# Editing a minibinder against a cyanobacterial pyrroline-5-carboxylate reductase family protein

The target is a pyrroline-5-carboxylate reductase family protein from Cyanophyceae, and the sequence here may be a single domain of it.

Target sequence: MIKFGTIGGGVMGEALLSRLIAQKVYLPSEILVSDPQPQRREFLTKTYGIGTTASNLEVATATEVLFLAIKPQIFEKVALELAVAADRKQGNNGETANSQPEAVVVSILAGVPLSKLEPAFPGRVVLRVMPNTP

Its site combines helices, loops and a largely hydrophobic set of strands, one with an edge open to backbone hydrogen bonds. The binder is an 82-residue minibinder.

Starting sequence: MKLKILKVIPEPYEEIGEGGEEAQKIEAAANAFERILSGIRDLIEEFYRERYGIDLEEEEAEILIEISVNGRTFYFPLLKER

In silico complex, binder last:
Amino acid sequence: MIKFGTIGGGVMGEALLSRLIAQKVYLPSEILVSDPQPQRREFLTKTYGIGTTASNLEVATATEVLFLAIKPQIFEKVALELAVAADRKQGNNGETANSQPEAVVVSILAGVPLSKLEPAFPGRVVLRVMPNTP
Amino acid sequence: MKLKILKVIPEPYEEIGEGGEEAQKIEAAANAFERILSGIRDLIEEFYRERYGIDLEEEEAEILIEISVNGRTFYFPLLKER
Repeated sequence: MIKFGTIGGGVMGEALLSRLIAQKVYLPSEILVSDPQPQRREFLTKTYGIGTTASNLEVATATEVLFLAIKPQIFEKVALELAVAADRKQGNNGETANSQPEAVVVSILAGVPLSKLEPAFPGRVVLRVMPNTP
Repeated sequence: MKLKILKVIPEPYEEIGEGGEEAQKIEAAANAFERILSGIRDLIEEFYRERYGIDLEEEEAEILIEISVNGRTFYFPLLKER
């Protein structure tokens, strides 16, 4: 069962998942990472023993945490992909989908406020973490 | 590192009642986030130092958590400070 999903397998995504594995917060078998580059996916699997995929939708099925590790300039493309998939699922069910993942969406992206994150993840709890300097 | 609540919760009571769906979602999200909290803090500090040359501890930066549930935003401190 995938508990921790990361959209994006670049430096940010790797930094978090490697720390979580080292701290034994999640087992490698509980982690799934998406990245468009096959070389990154292969490296992450060989290095950390984690699952990888080219599909952001597969990662979005994580049950506990969905971490956004993508650059702000590609966020809208990813958000559109996820919103289309979510809309199709909502349209087929007059009730709230009980099988939908309840993973919290977590972002530390400095340039993407909640007002942009929220519409991309309808029905999900979205959590944004950022430093607030004086 | 200290956390401060920067904004008041917009809707006080009826939408965050005991046993309500929103309250349960917020609690579940907080529990899941707390599990990864130390990893997140380390990541933010490392990224700001390496990418921007900013030492968040020297800047006395506070970490703010913004949580959105059903289009409503709630603010929580990220950390211990008694």

The binder's first and second helices lie across the site, while its second strand pairs with the target from Val126 to Asn132. All structures here are computed, and every verdict on binding comes from a prediction of the interface, not a measurement. Each design is made from, and compared with, the best one so far, called the baseline. Edited positions always belong to the binder.

## Design 1

Arg35→Met with Ile36→Arg is predicted to impair binding. In the baseline's first helix, Arg35 lies against target Tyr26 and forms a salt bridge with target Glu64, while Ile36 meets target Leu20. The edited binder cannot be placed reliably, so its contacts are unknown. A charge facing leucine is a plausible problem, but the edits cannot be separated. Both are dropped.

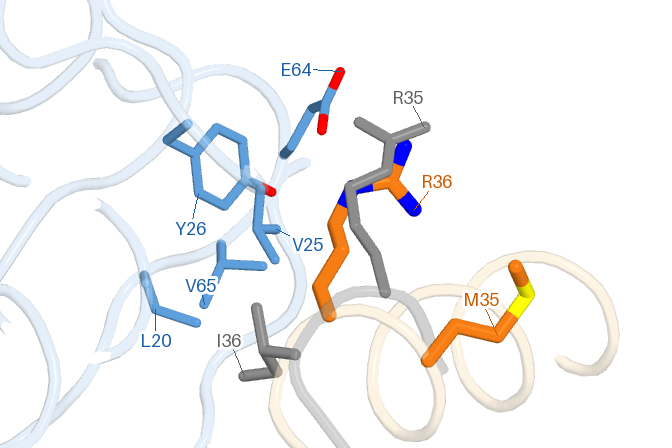
Arg35→Met and Ile36→Arg laid onto the baseline pose near target Leu20, Tyr26 and Glu64, with old side chains gray, new ones orange and target residues blue. Each close-up shows one of several predicted models, with close polar atoms joined by dashes; only those that persist from model to model count as bonds in the text.

## Design 2

Predicted binding is essentially unchanged by Arg35→Gln and Ile44→Val. Gln35 gives up the salt bridge and hydrogen-bonds to target Tyr26. In the second helix, the shorter Val44 keeps target Ile108 and Val129 but no longer reaches Pro131. Neither lost contact appears essential, and the baseline stays.

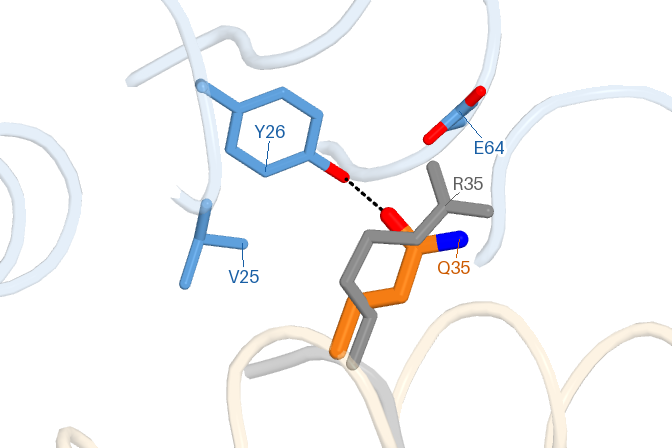
Arg35→Gln beside target Val25, Tyr26 and Glu64.

## Design 3

Glu62→Asp makes no real difference to predicted binding and is not kept. This second-strand residue hydrogen-bonds to target Asn132 backbone to backbone, both before and after. Shortening the side chain probably matters little because the main chain makes the contact.

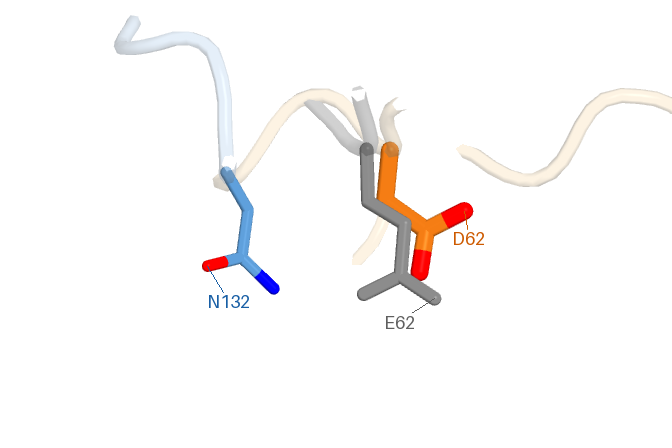
Glu62→Asp beside target Asn132.

## Design 4

With Phe33→Tyr, predicted binding holds steady. Phe33, in the first helix, touches target Val106, Leu127 and Val129, whereas the more polar tyrosine retains only Val129. Binder Ile36 picks up target Val106 and binder Ala32 meets target Val104, which may compensate. The baseline keeps phenylalanine.

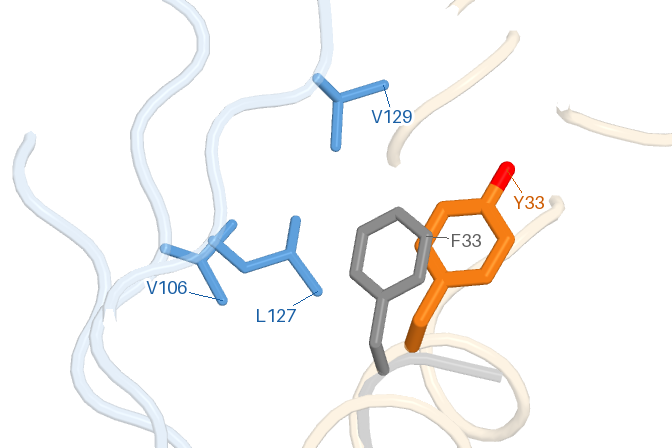
Phe33→Tyr with target Val106, Leu127 and Val129.

## Design 5

Gly39→Asp leaves predicted binding about level. The glycine, in the loop between the helices, only grazes target Leu16, Arg19 and Gln23. Aspartate adds a salt bridge to Arg19, but that arginine already pairs with binder Asp42 and Glu46, so another acid may offer little. The edit is set aside.

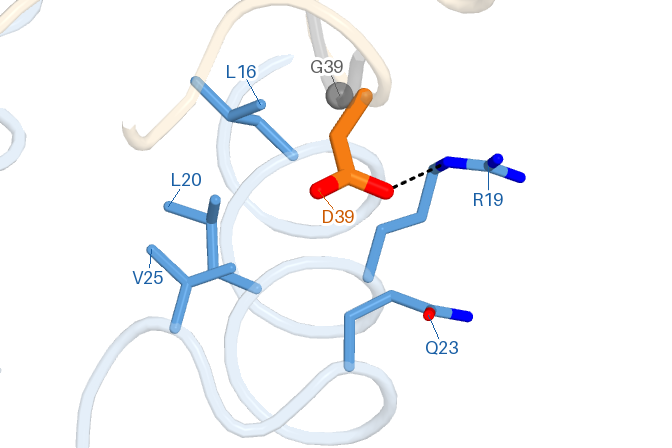
Gly39→Asp near target Leu16, Arg19 and Gln23.

## Design 6

Together, Arg35→Ala and Leu64→Asp are predicted to be neutral for binding. Alanine loses the salt bridge to target Glu64 and hardly reaches target Tyr26, again suggesting that Arg35 is dispensable. Binder Asp64 preserves the backbone pairing with target Met130 and adds a hydrogen bond to Asn132. A gain could be masking a loss, and neither edit carries forward.

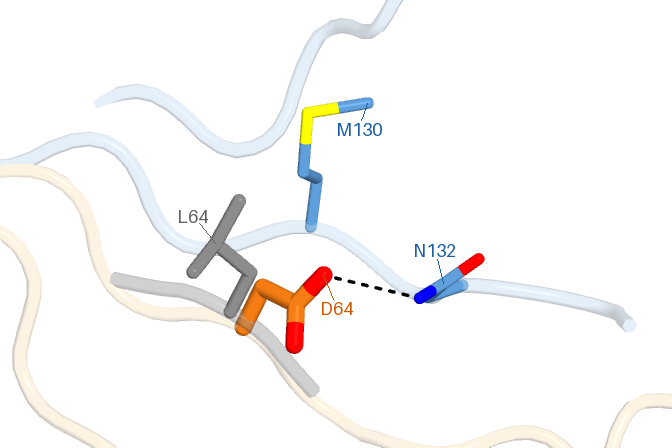
Leu64→Asp beside target Met130 and Asn132.

## Design 7

Ile65→Val and Glu66→Gln, both in the second strand, have little effect on predicted binding. Binder Val65 keeps target Leu127 and adds Val129. Gln66 loses touch with target Leu114 and Met130 and trades the salt bridge with Arg128 for a hydrogen bond. The backbone pairing survives, which may explain the tolerance. The baseline stands.

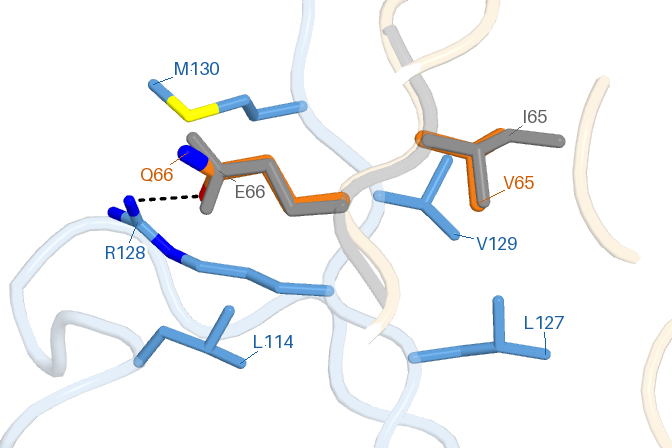
Ile65→Val and Glu66→Gln with target Leu114, Leu127, Arg128, Val129 and Met130.

## Design 8

No appreciable change in binding is predicted for Leu6→Met with Leu64→Gln. Position 6, in the first strand, has no lasting target contact with either residue. Gln64 holds target Met130 through the backbone, as leucine and aspartate do, so side-chain identity seems secondary here. Neither edit is retained.

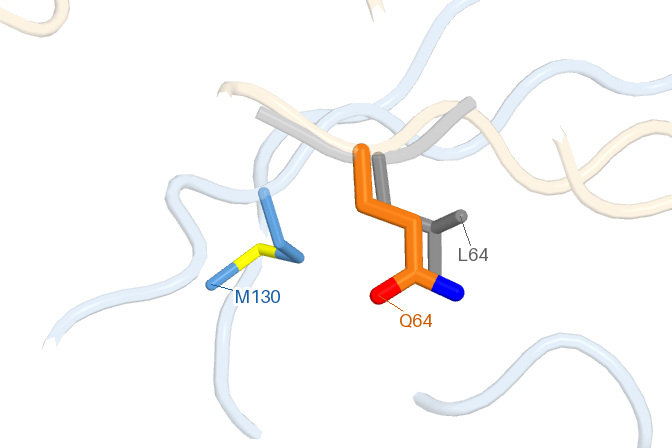
Leu64→Gln beside target Met130.

## Design 9

Phe47→Tyr plus Val69→Ile gives about the same predicted binding. Phe47, in the second helix, rests against target Met12, while tyrosine finds no stable partner. At the end of the second strand, isoleucine meets target Val125 just as valine does. The Met12 contact looks expendable in this setting, and the baseline is unchanged.

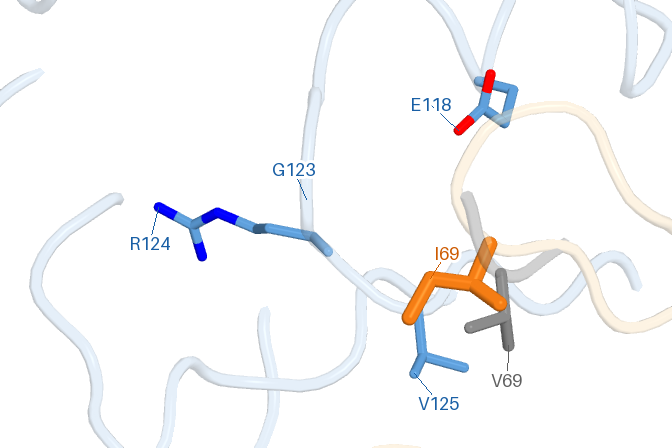
Val69→Ile near target Glu118, Gly123, Arg124 and Val125.

## Design 10

Leu56→Phe is predicted to improve binding. In the loop after the second helix, both residues sit against target Pro131, but a flat aromatic face may cover the proline ring better. The interface also shifts elsewhere: binder Ile36 gains target Phe4 and Phe67, while binder Ser38 loses its hydrogen bond to target Gln23. The benefit may therefore not be entirely local. This design becomes the baseline.

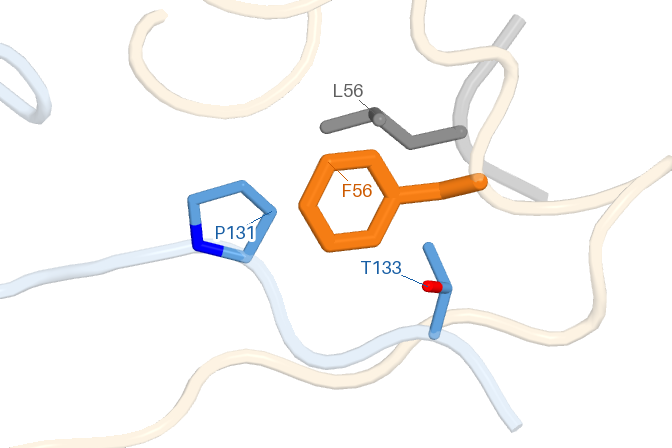
Leu56→Phe with target Pro131 and Thr133.

## Design 11

The pair Ile63→Leu and Pro77→Ile is predicted to improve binding. In the second strand, Ile63 only skims target Val129 and Met130, whereas leucine, branching farther from the backbone, settles against Val129. In the third strand, Ile77 comes just within reach of target Asn132, where proline has no consistent contact. Closer hydrophobic contact could help, as could removing a proline from a strand. Both edits enter the baseline and share the credit.

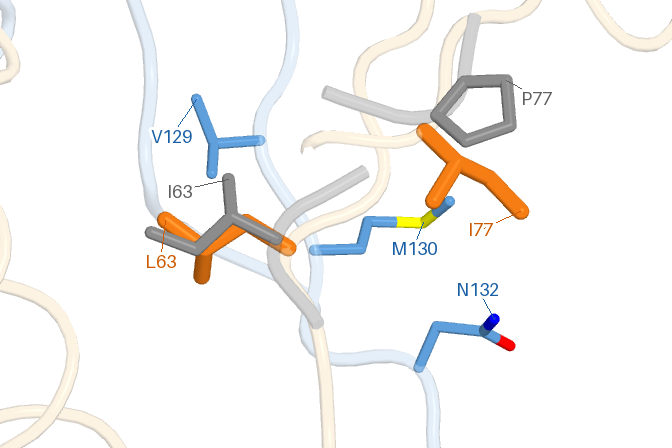
Ile63→Leu and Pro77→Ile near target Val129, Met130 and Asn132.

## Design 12

Glu59→Ile is predicted to impair binding. Either residue only brushes target Thr133 and Pro134, so local contacts explain little. Elsewhere, binder Tyr48 loses target Val129 and binder Ala61 loses target Thr133. A hydrophobic, β-branched residue may shift this loop without finding a surface to bury against. Glutamate stays.

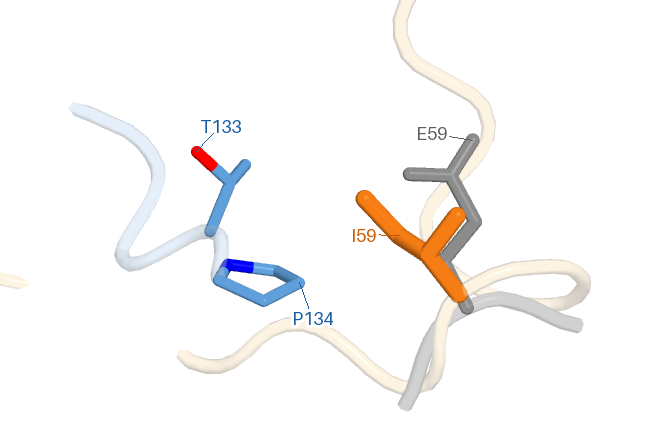
Glu59→Ile near target Thr133 and Pro134.

## Design 13

Combining Phe47→Met with Ile65→Ala is predicted to impair binding. Met47 keeps the phenylalanine's partners, target Met12 and Ile108, and Ala65 still touches target Leu127. However, binder Tyr48 loses target Ile108 and Val129, and binder Gly39 loses its backbone hydrogen bond to target Arg19. The slimmer side chains may fill the interface less well, though either edit could be responsible. Both are discarded.

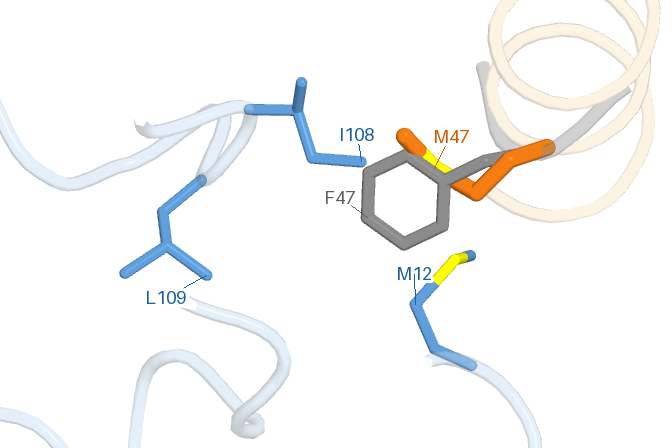
Phe47→Met with target Met12, Ile108 and Leu109.

## Design 14

Predicted binding hardly moves with Gly39→Pro and Glu62→Asp. In this baseline, the Gly39 backbone hydrogen-bonds to target Arg19 and Gln23. Proline keeps the bond to Arg19 and leans against Gln23 instead, while Asp62 maintains the pairing with target Asn132. The loop appears to accommodate a rigid residue, but the baseline is retained.

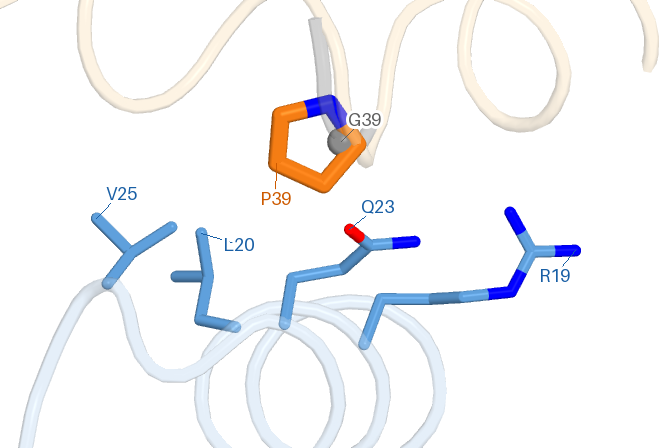
Gly39→Pro near target Arg19, Leu20, Gln23 and Val25.

## Design 15

Leu43→Asp with Leu63→Gln is predicted to impair binding severely. In the baseline, Leu43 of the second helix lies against target Ala15 and Arg19, and Leu63 against target Val129. No trustworthy binding arrangement emerges after the edits. Polar groups are costly to bury, which plausibly explains the result, though the share of each edit is unknown. Both leucines remain.

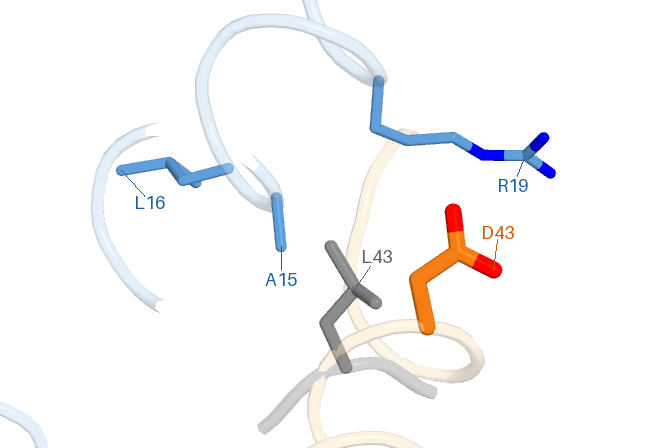
Leu43→Asp near target Ala15, Leu16 and Arg19.

## Design 16

Lys25→Leu and Ile65→Trp are together predicted to impair binding greatly. In the first helix, Leu25 retains little of the lysine's contact with target Val125. Trp65 extends beyond target Leu127 to Val106 and Val129, the very residues that binder Phe33 now loses, and binder Ala29 leaves target Val104. The bulky ring may be crowding out the first helix, although it is not tested alone. Neither edit is kept.

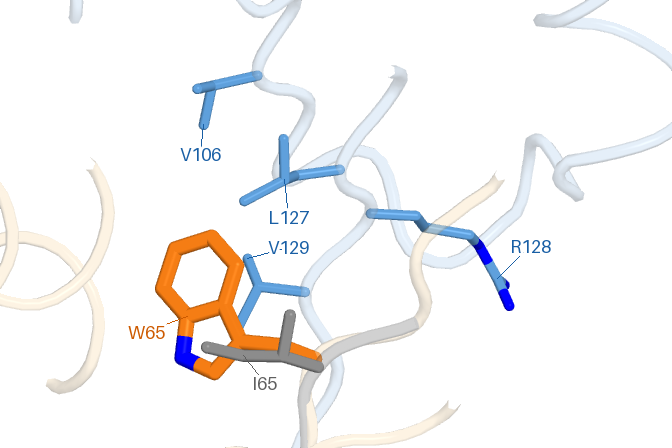
Ile65→Trp with target Val106, Leu127, Arg128 and Val129.

## Design 17

For Gly39→Ala, the prediction is roughly unchanged binding. Alanine touches target Gln23 but lacks the glycine's backbone hydrogen bonds to Arg19 and Gln23, and binder Asp42 loses its salt bridge to target Arg19. These polar contacts may count for little, or a new contact between binder Ile40 and target Phe67 may offset them. The baseline holds.

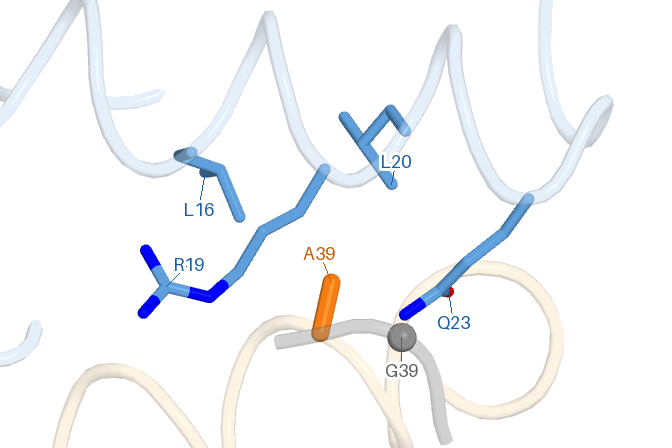
Gly39→Ala near target Leu16, Arg19, Leu20 and Gln23.

## Design 18

Ile36→Val with Gly39→Pro is predicted to improve binding. Valine keeps target Phe4, Leu20 and Tyr26 while releasing Phe67, and proline keeps the backbone hydrogen bond to target Arg19. The first helix seems to reseat, with binder Leu37 taking over target Val106 and Leu127 from binder Phe33. Since Pro39 brings no gain alongside Asp62 in design 14, the smaller valine may be the key, alone or with a stiffer loop. Both edits join the baseline.

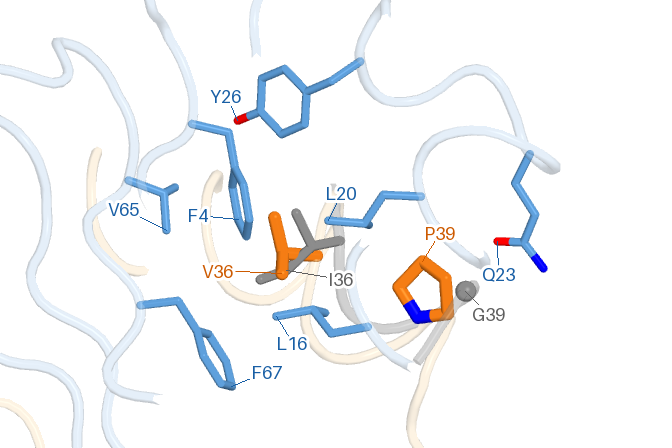
Ile36→Val and Gly39→Pro with target Phe4, Leu20, Gln23, Tyr26 and Phe67.

## Design 19

Leu43→Phe is predicted to impair binding. Leucine lies along target Arg19, whereas the ring contacts Ala15 and Leu16 instead. Meanwhile, binder Val36 loses target Leu20 and binder Ile40 loses target Leu16. The larger side chain may displace its neighbors, suggesting that shape matters here as well as hydrophobicity. Leucine stays.

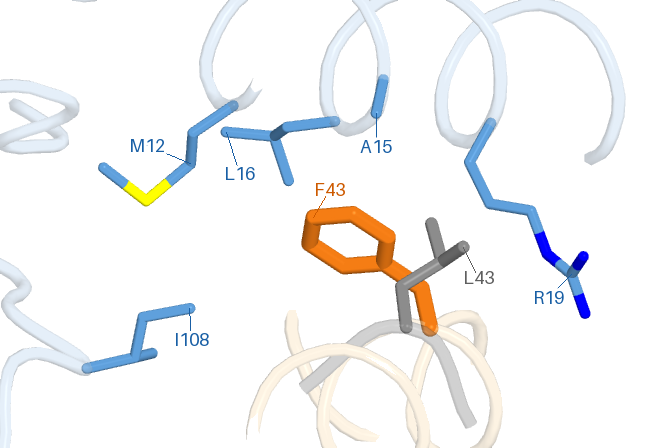
Leu43→Phe with target Ala15, Leu16 and Arg19.

## The final design

Design 18 is the best overall, carrying Ile36→Val, Gly39→Pro, Leu56→Phe, Ile63→Leu and Pro77→Ile. It is predicted to bind far better than the starting design, and its interface is modelled with confidence.

Final sequence: MKLKILKVIPEPYEEIGEGGEEAQKIEAAANAFERVLSPIRDLIEEFYRERYGIDFEEEEAELLIEISVNGRTFYFILLKER

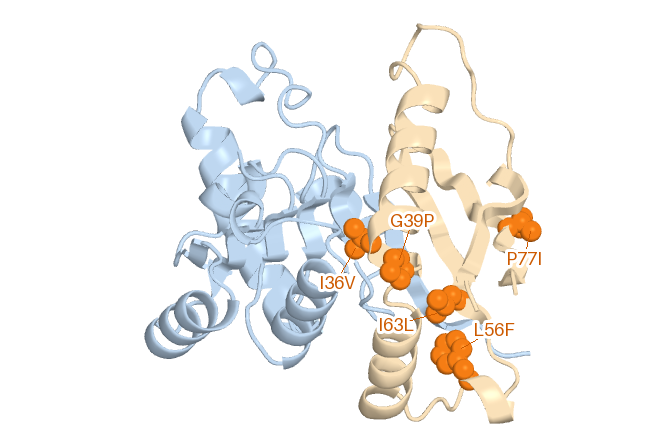
The final complex, with the target pale blue, the binder pale orange and side chains that differ from the start as orange spheres.

## What this target wants

The predictions favor a paired strand flanked by well-fitted hydrophobic side chains. Binder positions 62, 64, 66 and 68 hydrogen-bond through the backbone to target Asn132, Met130, Arg128 and Val126, and the first three accept the polar replacements tried. Between them, medium aliphatic residues suit target Leu127 and Val129: leucine at 63, and isoleucine or valine at 65.

Toward the target's Phe4, Leu16, Arg19 and Leu20, the favored binder combination is Val36, Pro39, Ile40 and Leu43, with binder Leu37 covering target Val106. Aromatics belong farther along, with binder Phe47 and Tyr48 against target Ile108, and binder Phe56 against target Pro131. The salt bridges from binder positions 35 and 66 appear optional, and an extra one from 39 brings no predicted gain.

The predictions argue against phenylalanine at 43 and isoleucine at 59. On evidence from paired edits only, they also discourage arginine at 36, polar residues at 43 and 63, and very small or very large side chains at 65.